# Building a Minibinder Against a *Pseudomonas* Alcohol Dehydrogenase Family Protein

Our target is an iron-containing alcohol dehydrogenase family protein from *Pseudomonas*; the sequence shown may be one domain of it.

Target sequence: MTNTKDINSTKLTRTHAAYFEQYVEDLFRRALTEVCEVDANVNAMLALIDFKEYGKRFGEEVFKHCSYQDLKYAEKALADERVIRATEAINQAVANIKVSKDDGINHEVDARFIISGAFSQSDMVDALSESSQEVQAKAIEILLTQAAE

Starting binder, our first parent sequence: SDEAEEAVRRLRDALSDPEGVRRLNRFAFRLANGDDEDGGPPSPLFRLMSPPAAFEFVRSPFRLALDAVE

Folding the sequences together gives this model.
Amino acid sequence: MTNTKDINSTKLTRTHAAYFEQYVEDLFRRALTEVCEVDANVNAMLALIDFKEYGKRFGEEVFKHCSYQDLKYAEKALADERVIRATEAINQAVANIKVSKDDGINHEVDARFIISGAFSQSDMVDALSESSQEVQAKAIEILLTQAAE
Amino acid sequence: SDEAEEAVRRLRDALSDPEGVRRLNRFAFRLANGDDEDGGPPSPLFRLMSPPAAFEFVRSPFRLALDAVE
Repeated sequence: MTNTKDINSTKLTRTHAAYFEQYVEDLFRRALTEVCEVDANVNAMLALIDFKEYGKRFGEEVFKHCSYQDLKYAEKALADERVIRATEAINQAVANIKVSKDDGINHEVDARFIISGAFSQSDMVDALSESSQEVQAKAIEILLTQAAE
Repeated sequence: SDEAEEAVRRLRDALSDPEGVRRLNRFAFRLANGDDEDGGPPSPLFRLMSPPAAFEFVRSPFRLALDAVE
């Protein structure tokens, strides 16, 4: 179909497109600082990424499944301090369970991270091949469960 | 360019290391809690992002950059 997107009810406004462009770029840059130093080489790589197009596609996909009113309501609800405290409490509890020593949780965490974090299926296979047999066994279990639904 | 190609290689190596993956997951949890001292996200909506979604978010622009270098 054409690039005009004249279906209109799901198309981003100019303001929404700019918002999502800035937010995805900011989020990606912040995520990068967790794993590498940002230098001239990294900035050269970032110049190749079309954040305008990525942000536009991300925002359009969000609005396919969520009305603008529902999105704004969710945004306000997520800013409620009770919601923030409950979210933090649950995340902290999950983190505390995962720090259990030598009960197999480290293998499952590693397997799930490799499966969900791989850049491609080839990268996933390579990363799993280098992991321990215990991590590989957990990854197979997870993938079989996902295939069974 | 050679500079971009080297940066892509470094990022691929970092994200193939399970510790790099753990750092990104920890970052995603910090965003979900709204506890980002670097100015915070512009919208609380990114707190709905799970660790797998955060990885997919990071992965798509990297794949585009990798294709451009090829």

Every structure and every binding effect here is computed; nothing has been measured in the laboratory.

## 1. Tryptophan in place of Ala65

Ala65 sits on the binder's last helix, helix 4. The model cannot place the parent sequence reliably on the target, so we can't say what this alanine touches. The mutation swaps a very small side chain for a very large one.

Due to tryptophan in place of Ala65, the interaction is predicted to be undermined. The parent sequence stays. The mutant has no dependable placement either, so the contacts offer no explanation.

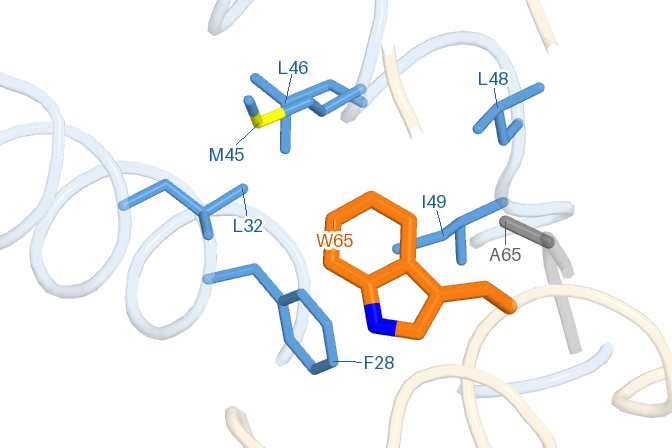
Tryptophan in place of binder Ala65, near target Phe28, Leu32, Met45 and Ile49; the old side chain is gray, the new one orange and the target's residues blue. The close-ups each come from a single predicted structure, whose polar contacts are dashed; the text goes by what most predictions agree on, which may be fewer bonds.

## 2. Lysine for Arg23, valine for Leu45, aspartate for Ala68

Three mutations arrive together, on helices 2, 3 and 4. Lysine keeps Arg23's positive charge, valine trims Leu45, and aspartate puts a negative charge where Ala68 was. The old contacts remain unknown.

Predicted binding verdict for this triple mutant: worsened. We keep the parent sequence. With no reliable placement before or after, we can't say which mutation matters.

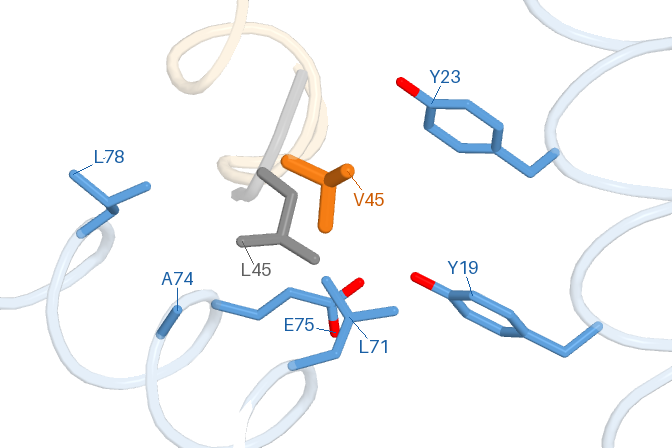
Valine in place of binder Leu45, with target Tyr19, Tyr23, Leu71, Ala74, Glu75 and Leu78.

## 3. Proline for Leu31, leucine for Ala32

These neighbors lie near the end of helix 2. Again, we have no trustworthy contacts for the old residues.

Versus the parent sequence, this double mutant is probably the weaker binder, so it is set aside. The new contacts are equally uncertain. One plausible reason is that proline fits poorly within a helix, but leucine came with it, so the blame can't be assigned.

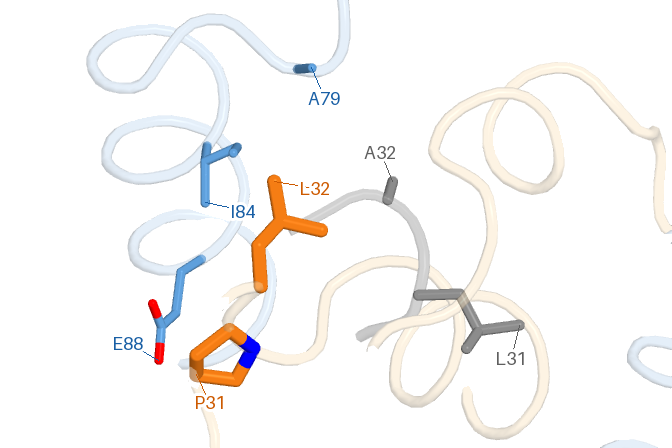
Proline in place of binder Leu31 and leucine in place of Ala32, with target Ala79, Ile84 and Glu88.

## 4. Phenylalanine for Leu45, tyrosine for Phe57

Helix 3 gets a larger, aromatic side chain at position 45. On helix 4, tyrosine adds a hydroxyl to the ring at position 57. What Leu45 and Phe57 touch is still unclear.

Adding these two mutations should make binding weaker, the prediction says. The parent sequence holds its place. The mutant's placement is no clearer, and the contacts don't tell us why.

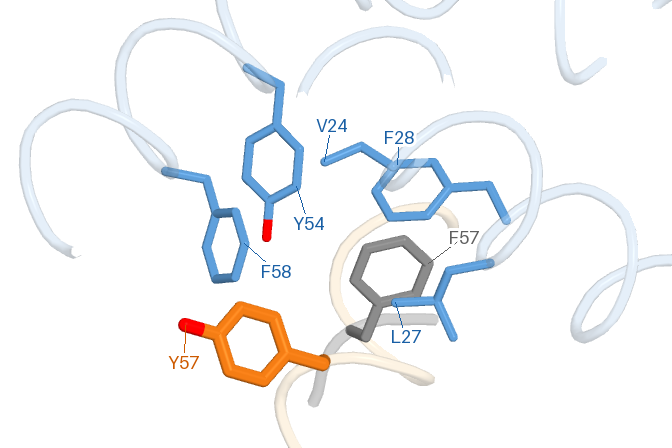
Tyrosine in place of binder Phe57, with target Val24, Leu27, Phe28, Tyr54 and Phe58.

## 5. Valine for Ala14, arginine for Phe29, leucine for Pro61

Now helices 1, 2 and 4 change together: a slightly larger apolar residue, a charge in place of an aromatic ring, and a leucine in place of a proline. The old contacts are unknown.

Once these mutations are introduced, the interaction is predicted to strengthen, and the mutant becomes our parent sequence. It also gives us a confident modelled complex. Val14 meets target Val35. Arg29 lies against Phe119 and forms a salt bridge with Asp123. Leu61 nestles among Val24, Leu27, Phe28, Ile49 and Tyr54. Leucine probably suits that largely apolar pocket, though the three mutations can't be separated.

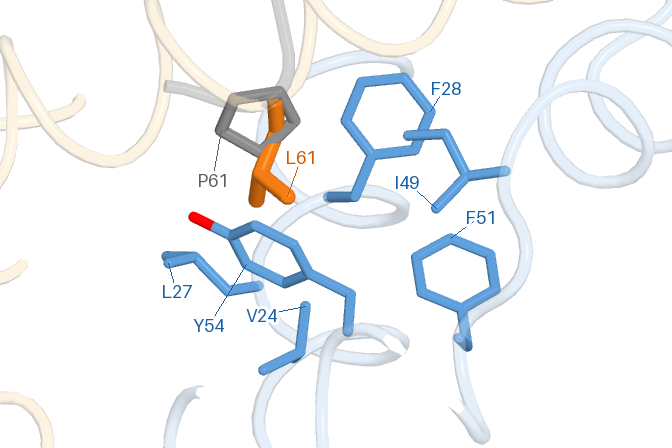
Leucine in place of binder Pro61, with target Val24, Leu27, Phe28, Ile49 and Tyr54.

## 6. Tyrosine for Pro44, methionine for Leu61

Now we can see what is at stake. Pro44, at the start of helix 3, rests on target Glu75, Leu78 and Ala79. Leu61 fills the pocket we have just met.

According to the prediction, this pair makes the binder worse at holding the target. The parent sequence remains. The model loses its confident placement, so we have no reliable new contacts. Tyrosine may be too bulky where the compact proline sat, but methionine changed too.

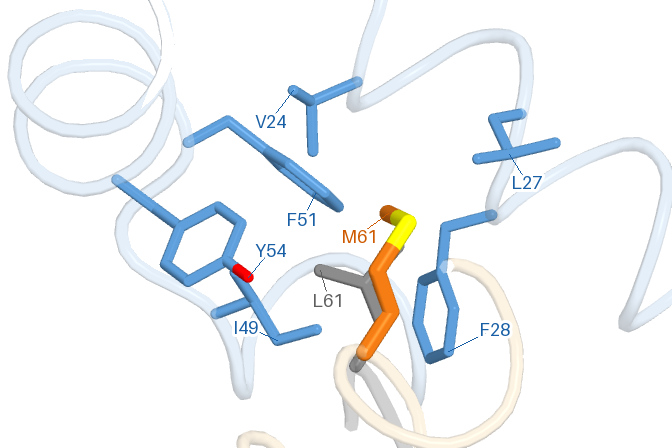
Methionine in place of binder Leu61, with target Val24, Leu27, Phe28, Ile49 and Tyr54.

## 7. Tyrosine for Leu31, leucine for Pro44

On helix 2, Leu31 packs against target Leu27. Pro44 still rests on Glu75, Leu78 and Ala79. This time position 44 receives an apolar residue, and position 31 receives the tyrosine.

Due to these two mutations, the interaction is predicted to be undermined. We return to the parent sequence. The confident placement disappears again. Tyrosine's polar hydroxyl may sit badly near Leu27, but the pair leaves that unproven.

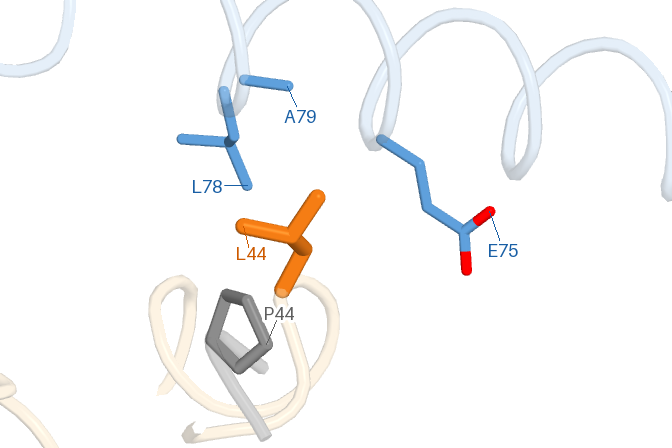
Leucine in place of binder Pro44, with target Glu75, Leu78 and Ala79.

## 8. Glutamine for Phe62, isoleucine for Ala65

Both positions are on helix 4. Phe62 packs against target Phe28, Ala31, Leu32 and Val35, while Ala65 fits against Leu48 and Ile49. The mutant brings a polar side chain to the first site and a bulkier apolar one to the second.

Predicted binding verdict: worsened. The parent sequence stands, and the mutant has no dependable pose. Polar glutamine is probably a poor replacement for a ring in such apolar surroundings, although isoleucine may contribute.

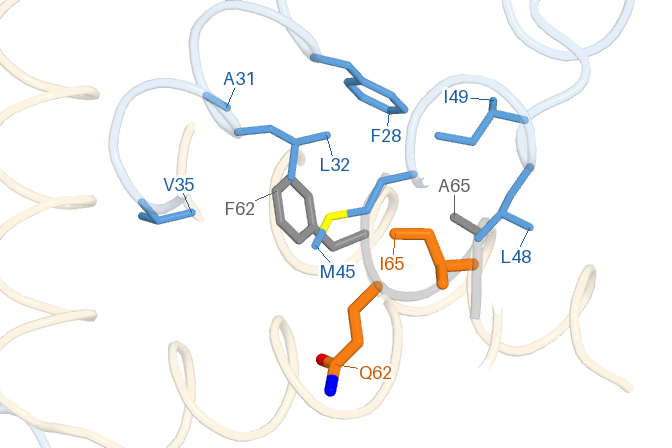
Glutamine in place of binder Phe62 and isoleucine in place of Ala65, with target Phe28, Ala31, Val35, Leu48 and Ile49.

## 9. Methionine for Phe57

This is a single mutation. Phe57, on helix 4, contacts target Leu27, Tyr54 and Phe58. Methionine is also apolar, but has a flexible chain instead of a ring.

Versus the parent sequence, the methionine mutant is probably the stronger binder, and we carry it forward. Met57 keeps all three contacts and adds Val24. Elsewhere, binder Leu45 and Met49 gain contact with Tyr23, while Phe27 and Val58 lose theirs with Leu27. Methionine's flexibility may help it fit this mixed aromatic and aliphatic patch.

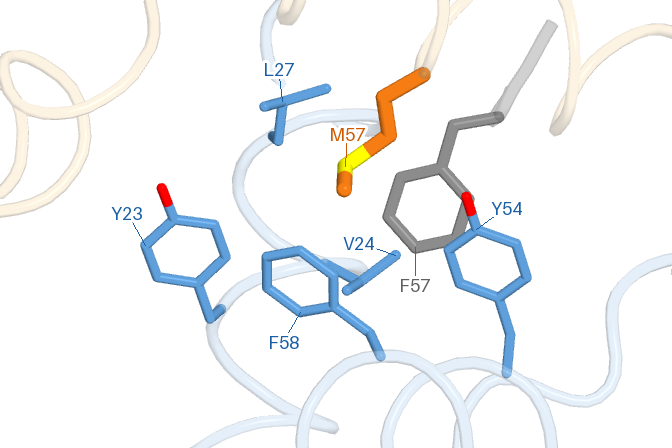
Methionine in place of binder Phe57, with target Tyr23, Val24, Leu27, Tyr54 and Phe58.

## 10. Methionine for Leu48, histidine for Ala65

Leu48, on helix 3, packs against target Leu78. Ala65 still lies against Leu48 and Ile49 of the target. One mutation stays apolar; the other brings in a larger, polar ring.

Adding this pair should make binding much weaker, by the model's estimate. The parent sequence is retained. No confident placement survives. Histidine is probably too large and polar for the alanine's apolar spot, but methionine can't be cleared.

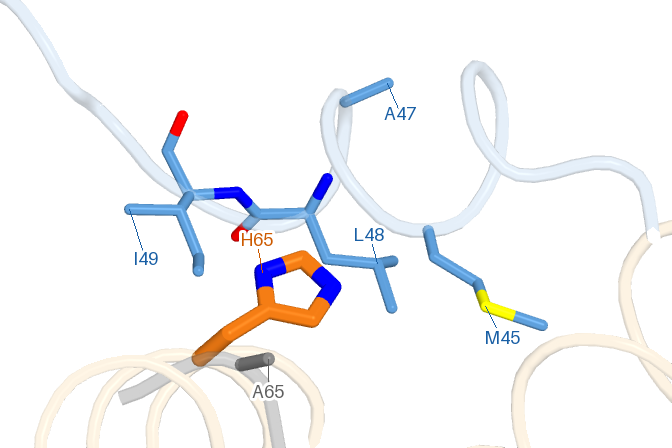
Histidine in place of binder Ala65, with target Met45, Ala47, Leu48 and Ile49.

## 11. Alanine for Val8, arginine for Asp35

On helix 1, Val8 packs against target Leu48. Asp35, in the loop after helix 2, has no steady contact. We shrink the first side chain and reverse the charge of the second.

Once both mutations are introduced, the interaction is predicted to strengthen, so this is our new parent sequence. Ala8 now only grazes Leu48, while Arg35 forms a salt bridge with target Glu88. That opposite-charge pairing may outweigh the packing lost at position 8.

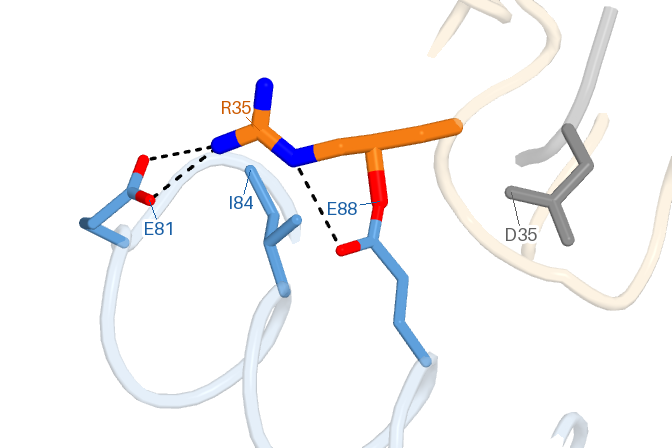
Arginine in place of binder Asp35, with target Glu81, Ile84 and Glu88.

## 12. Leucine for Ala8, phenylalanine for Leu64

Position 8 changes again, this time growing. Ala8 has only its faint touch on target Leu48. On helix 4, Leu64 packs against Tyr54 and now gives way to an aromatic ring.

According to the prediction, these mutations make the binder better at holding the target. The mutant becomes the parent sequence. Leu8 reaches Met45, Leu48 and Ile49; Phe64 covers Ile49, Asp50, Glu53 and Tyr54. Arg35 loses its salt bridge with Glu88. The two larger apolar side chains probably help by covering more surface, but we can't divide the credit.

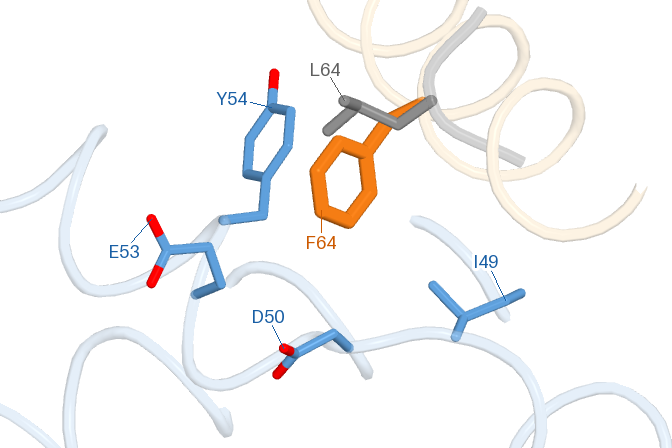
Phenylalanine in place of binder Leu64, with target Ile49, Asp50, Glu53 and Tyr54.

## 13. Tyrosine for Phe46

Phe46, on helix 3, packs against target Tyr23, Asp26 and Leu27. The mutation keeps the ring and adds a hydroxyl.

Due to tyrosine in place of Phe46, the interaction is predicted to be essentially undisturbed. The parent sequence is kept. Tyr46 hydrogen-bonds to the backbone of Tyr23 and Leu27, and touches Arg30. Meanwhile, the backbones of binder Gly40 and Pro41 lose their hydrogen bonds to Arg30. Those gains and losses may roughly cancel.

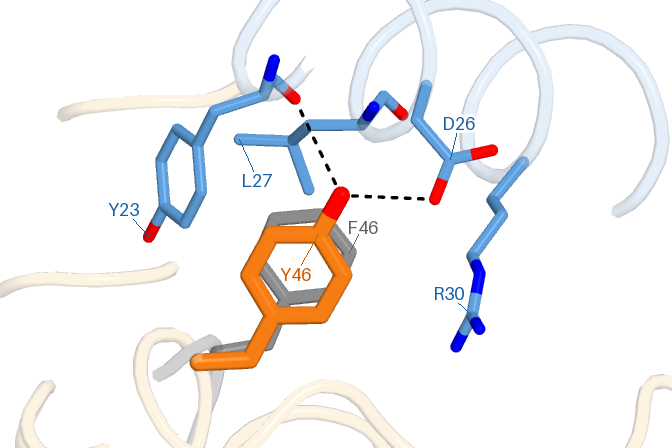
Tyrosine in place of binder Phe46, with target Tyr23, Asp26, Leu27 and Arg30.

## 14. Leucine for Asn33, tyrosine for Phe46

The same tyrosine returns, now with leucine near the end of helix 2. Asn33 has no steady contact, and Phe46 has the contacts we have just seen.

Predicted binding verdict for the pair: steady. We don't carry it forward. Leu33 merely brushes target Asn91, while Tyr46 again bonds to the backbone of Tyr23 and Leu27. Leucine probably adds little because it finds so little to cover.

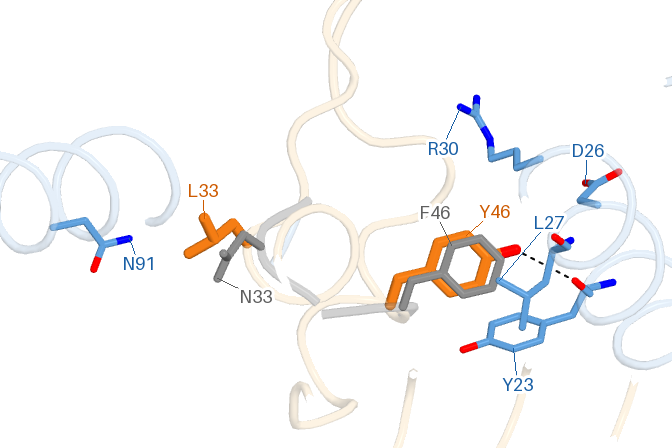
Leucine in place of binder Asn33 and tyrosine in place of Phe46, with target Tyr23, Asp26, Leu27, Arg30 and Asn91.

## 15. Tryptophan for Phe27, tyrosine for Phe55, leucine for Phe64

Phe27, on helix 2, packs against target Leu27, Arg30, Ala31 and Glu34. Phe55 has no steady contact. Phe64 covers Ile49, Asp50, Glu53 and Tyr54.

Versus the parent sequence, the triple mutant is probably a much weaker binder, and we drop it. Trp27 keeps the old contacts and Tyr55 still has none, but Leu64 retains only Tyr54. The smaller side chain at position 64 may explain part of the loss; the contacts don't account for its size.

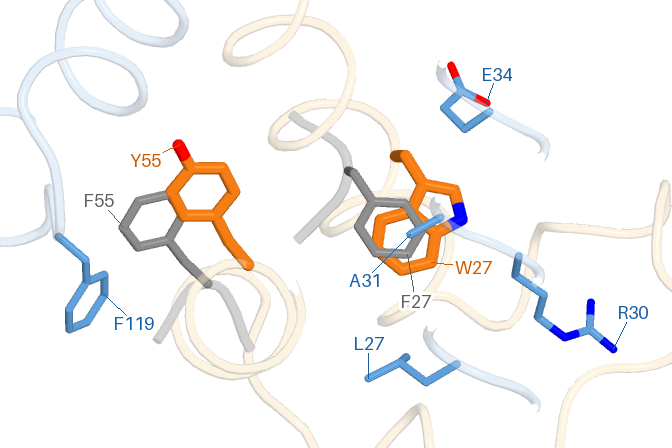
Tryptophan in place of binder Phe27 and tyrosine in place of Phe55, with target Leu27, Arg30, Ala31, Glu34 and Phe119.

## 16. Valine for Leu8

Leu8 packs against target Met45, Leu48 and Ile49. Here we test it alone, trimming it to valine.

Adding valine in place of Leu8 should make binding weaker, according to the model. The parent sequence stays. Val8 keeps Leu48 but loses Met45 and Ile49, probably because the shorter side chain covers less of the apolar surface.

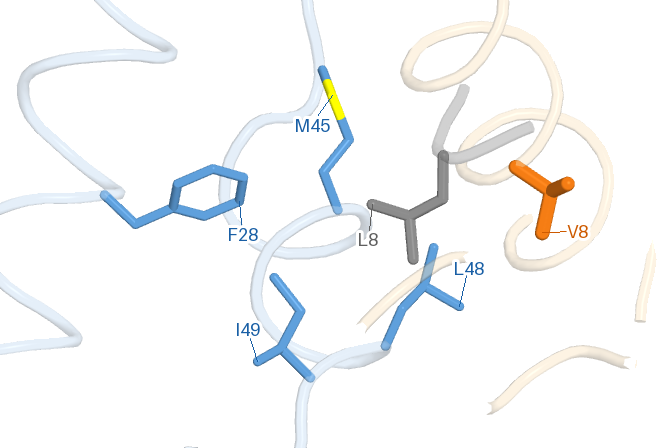
Valine in place of binder Leu8, with target Phe28, Met45, Leu48 and Ile49.

## 17. Serine for Asp38, histidine for Ser60

Asp38, in the loop, has no steady contact. On helix 4, Ser60 hydrogen-bonds to target Tyr54.

Once these mutations are introduced, the interaction is predicted to persist almost unaltered. We keep the parent sequence. Ser38 glances off Arg30 and Thr33, and His60 only brushes Tyr54. Binder Asp36 gains a backbone hydrogen bond to Arg30, which may help offset the lost one.

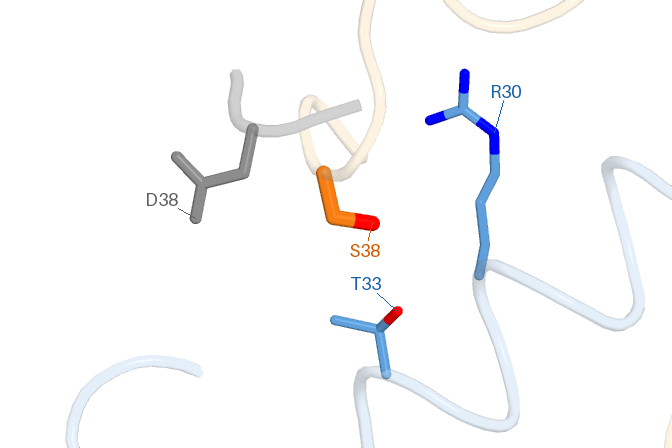
Serine in place of binder Asp38, with target Arg30 and Thr33.

## 18. Glutamate for Phe64

Position 64 is now tested alone. Phe64 packs against target Ile49, Asp50, Glu53 and Tyr54; glutamate replaces its ring with a negative charge.

According to the prediction, glutamate makes the binder worse at holding the target. The parent sequence remains. Glu64 gains a salt bridge with target Arg57 and keeps Ile49 and Tyr54, but its contacts with Asp50 and Glu53 go. A negative charge probably suits that acidic pair poorly.

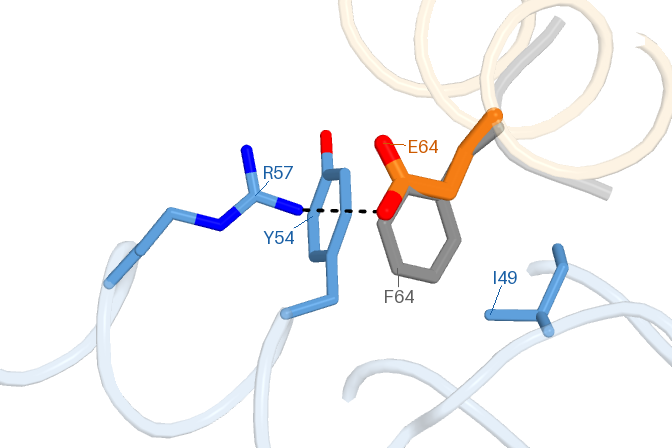
Glutamate in place of binder Phe64, with target Ile49, Tyr54 and Arg57.

## 19. Arginine for Ser43, glutamate for Arg47, tyrosine for Phe62

Ser43, in the loop, lightly touches target Tyr23, Asp26 and Glu75. Arg47, on helix 3, packs on Leu78 and hydrogen-bonds to its backbone. Phe62 packs against Phe28, Ala31 and Val35.

Due to these three mutations, the interaction is predicted to be badly undermined. The parent sequence is unchanged. The confident placement is lost. Replacing Arg47 may cost its bond to Leu78, but three simultaneous mutations hide the cause.

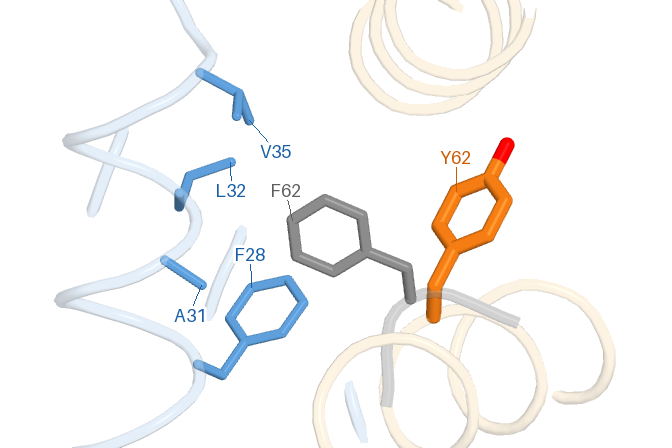
Tyrosine in place of binder Phe62, with target Phe28, Ala31, Leu32 and Val35.

## The final design

The overall best is mutant 12, with leucine at position 8 and phenylalanine at 64. It is predicted to bind far better than the starting sequence, and its modelled interface is confident.

Final binder sequence: SDEAEEALRRLRDVLSDPEGVRRLNRFARRLANGRDEDGGPPSPLFRLMSPPAAFEMVRSLFRFALDAVE

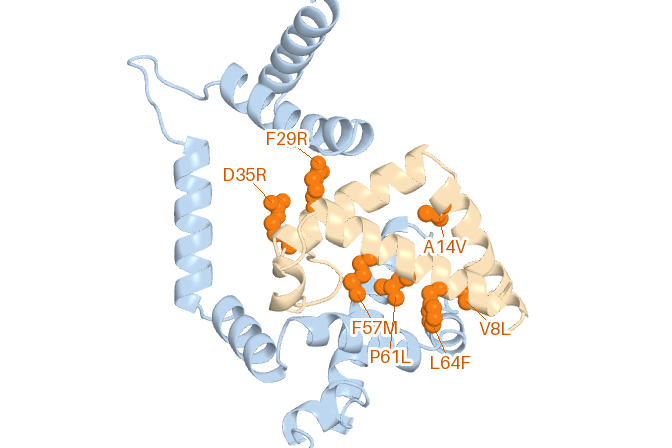
The whole final complex, with the target pale blue, the binder pale orange and the side chains that differ from the start shown as orange spheres.

## What this target wants from a binder

The predictions favor an apolar core. Leu61 and Phe62 meet the target around Leu27, Phe28 and Val35, while Leu45 and Phe46 gather around Tyr23. Replacements at 45, 61 and 62 fare worse, but always in company. Position 46 accepts phenylalanine or tyrosine about equally.

Size matters locally. Position 8 favors leucine over valine, and position 57 favors methionine over phenylalanine; both comparisons are isolated. Position 64 favors phenylalanine over glutamate, while the evidence against leucine there is mixed with other mutations. At 65, keep alanine: tryptophan alone fares worse, as do the pairs bringing isoleucine or histidine. Proline at 44 is the safer choice, though neither alternative was tested alone.

Around the rim, charge and hydrogen bonds join in. Binder Asp36 pairs with target Arg30, binder Arg30 with Glu34, and Arg47 bonds to Leu78's backbone. Arginine at 35 arrives with an improvement, but its salt bridge doesn't last into the final model, so its value is uncertain.

Avoid, then, polar or oversized side chains in the apolar core and negative charge beside Asp50 and Glu53. These are patterns in predictions, and only experiments can show whether the design binds.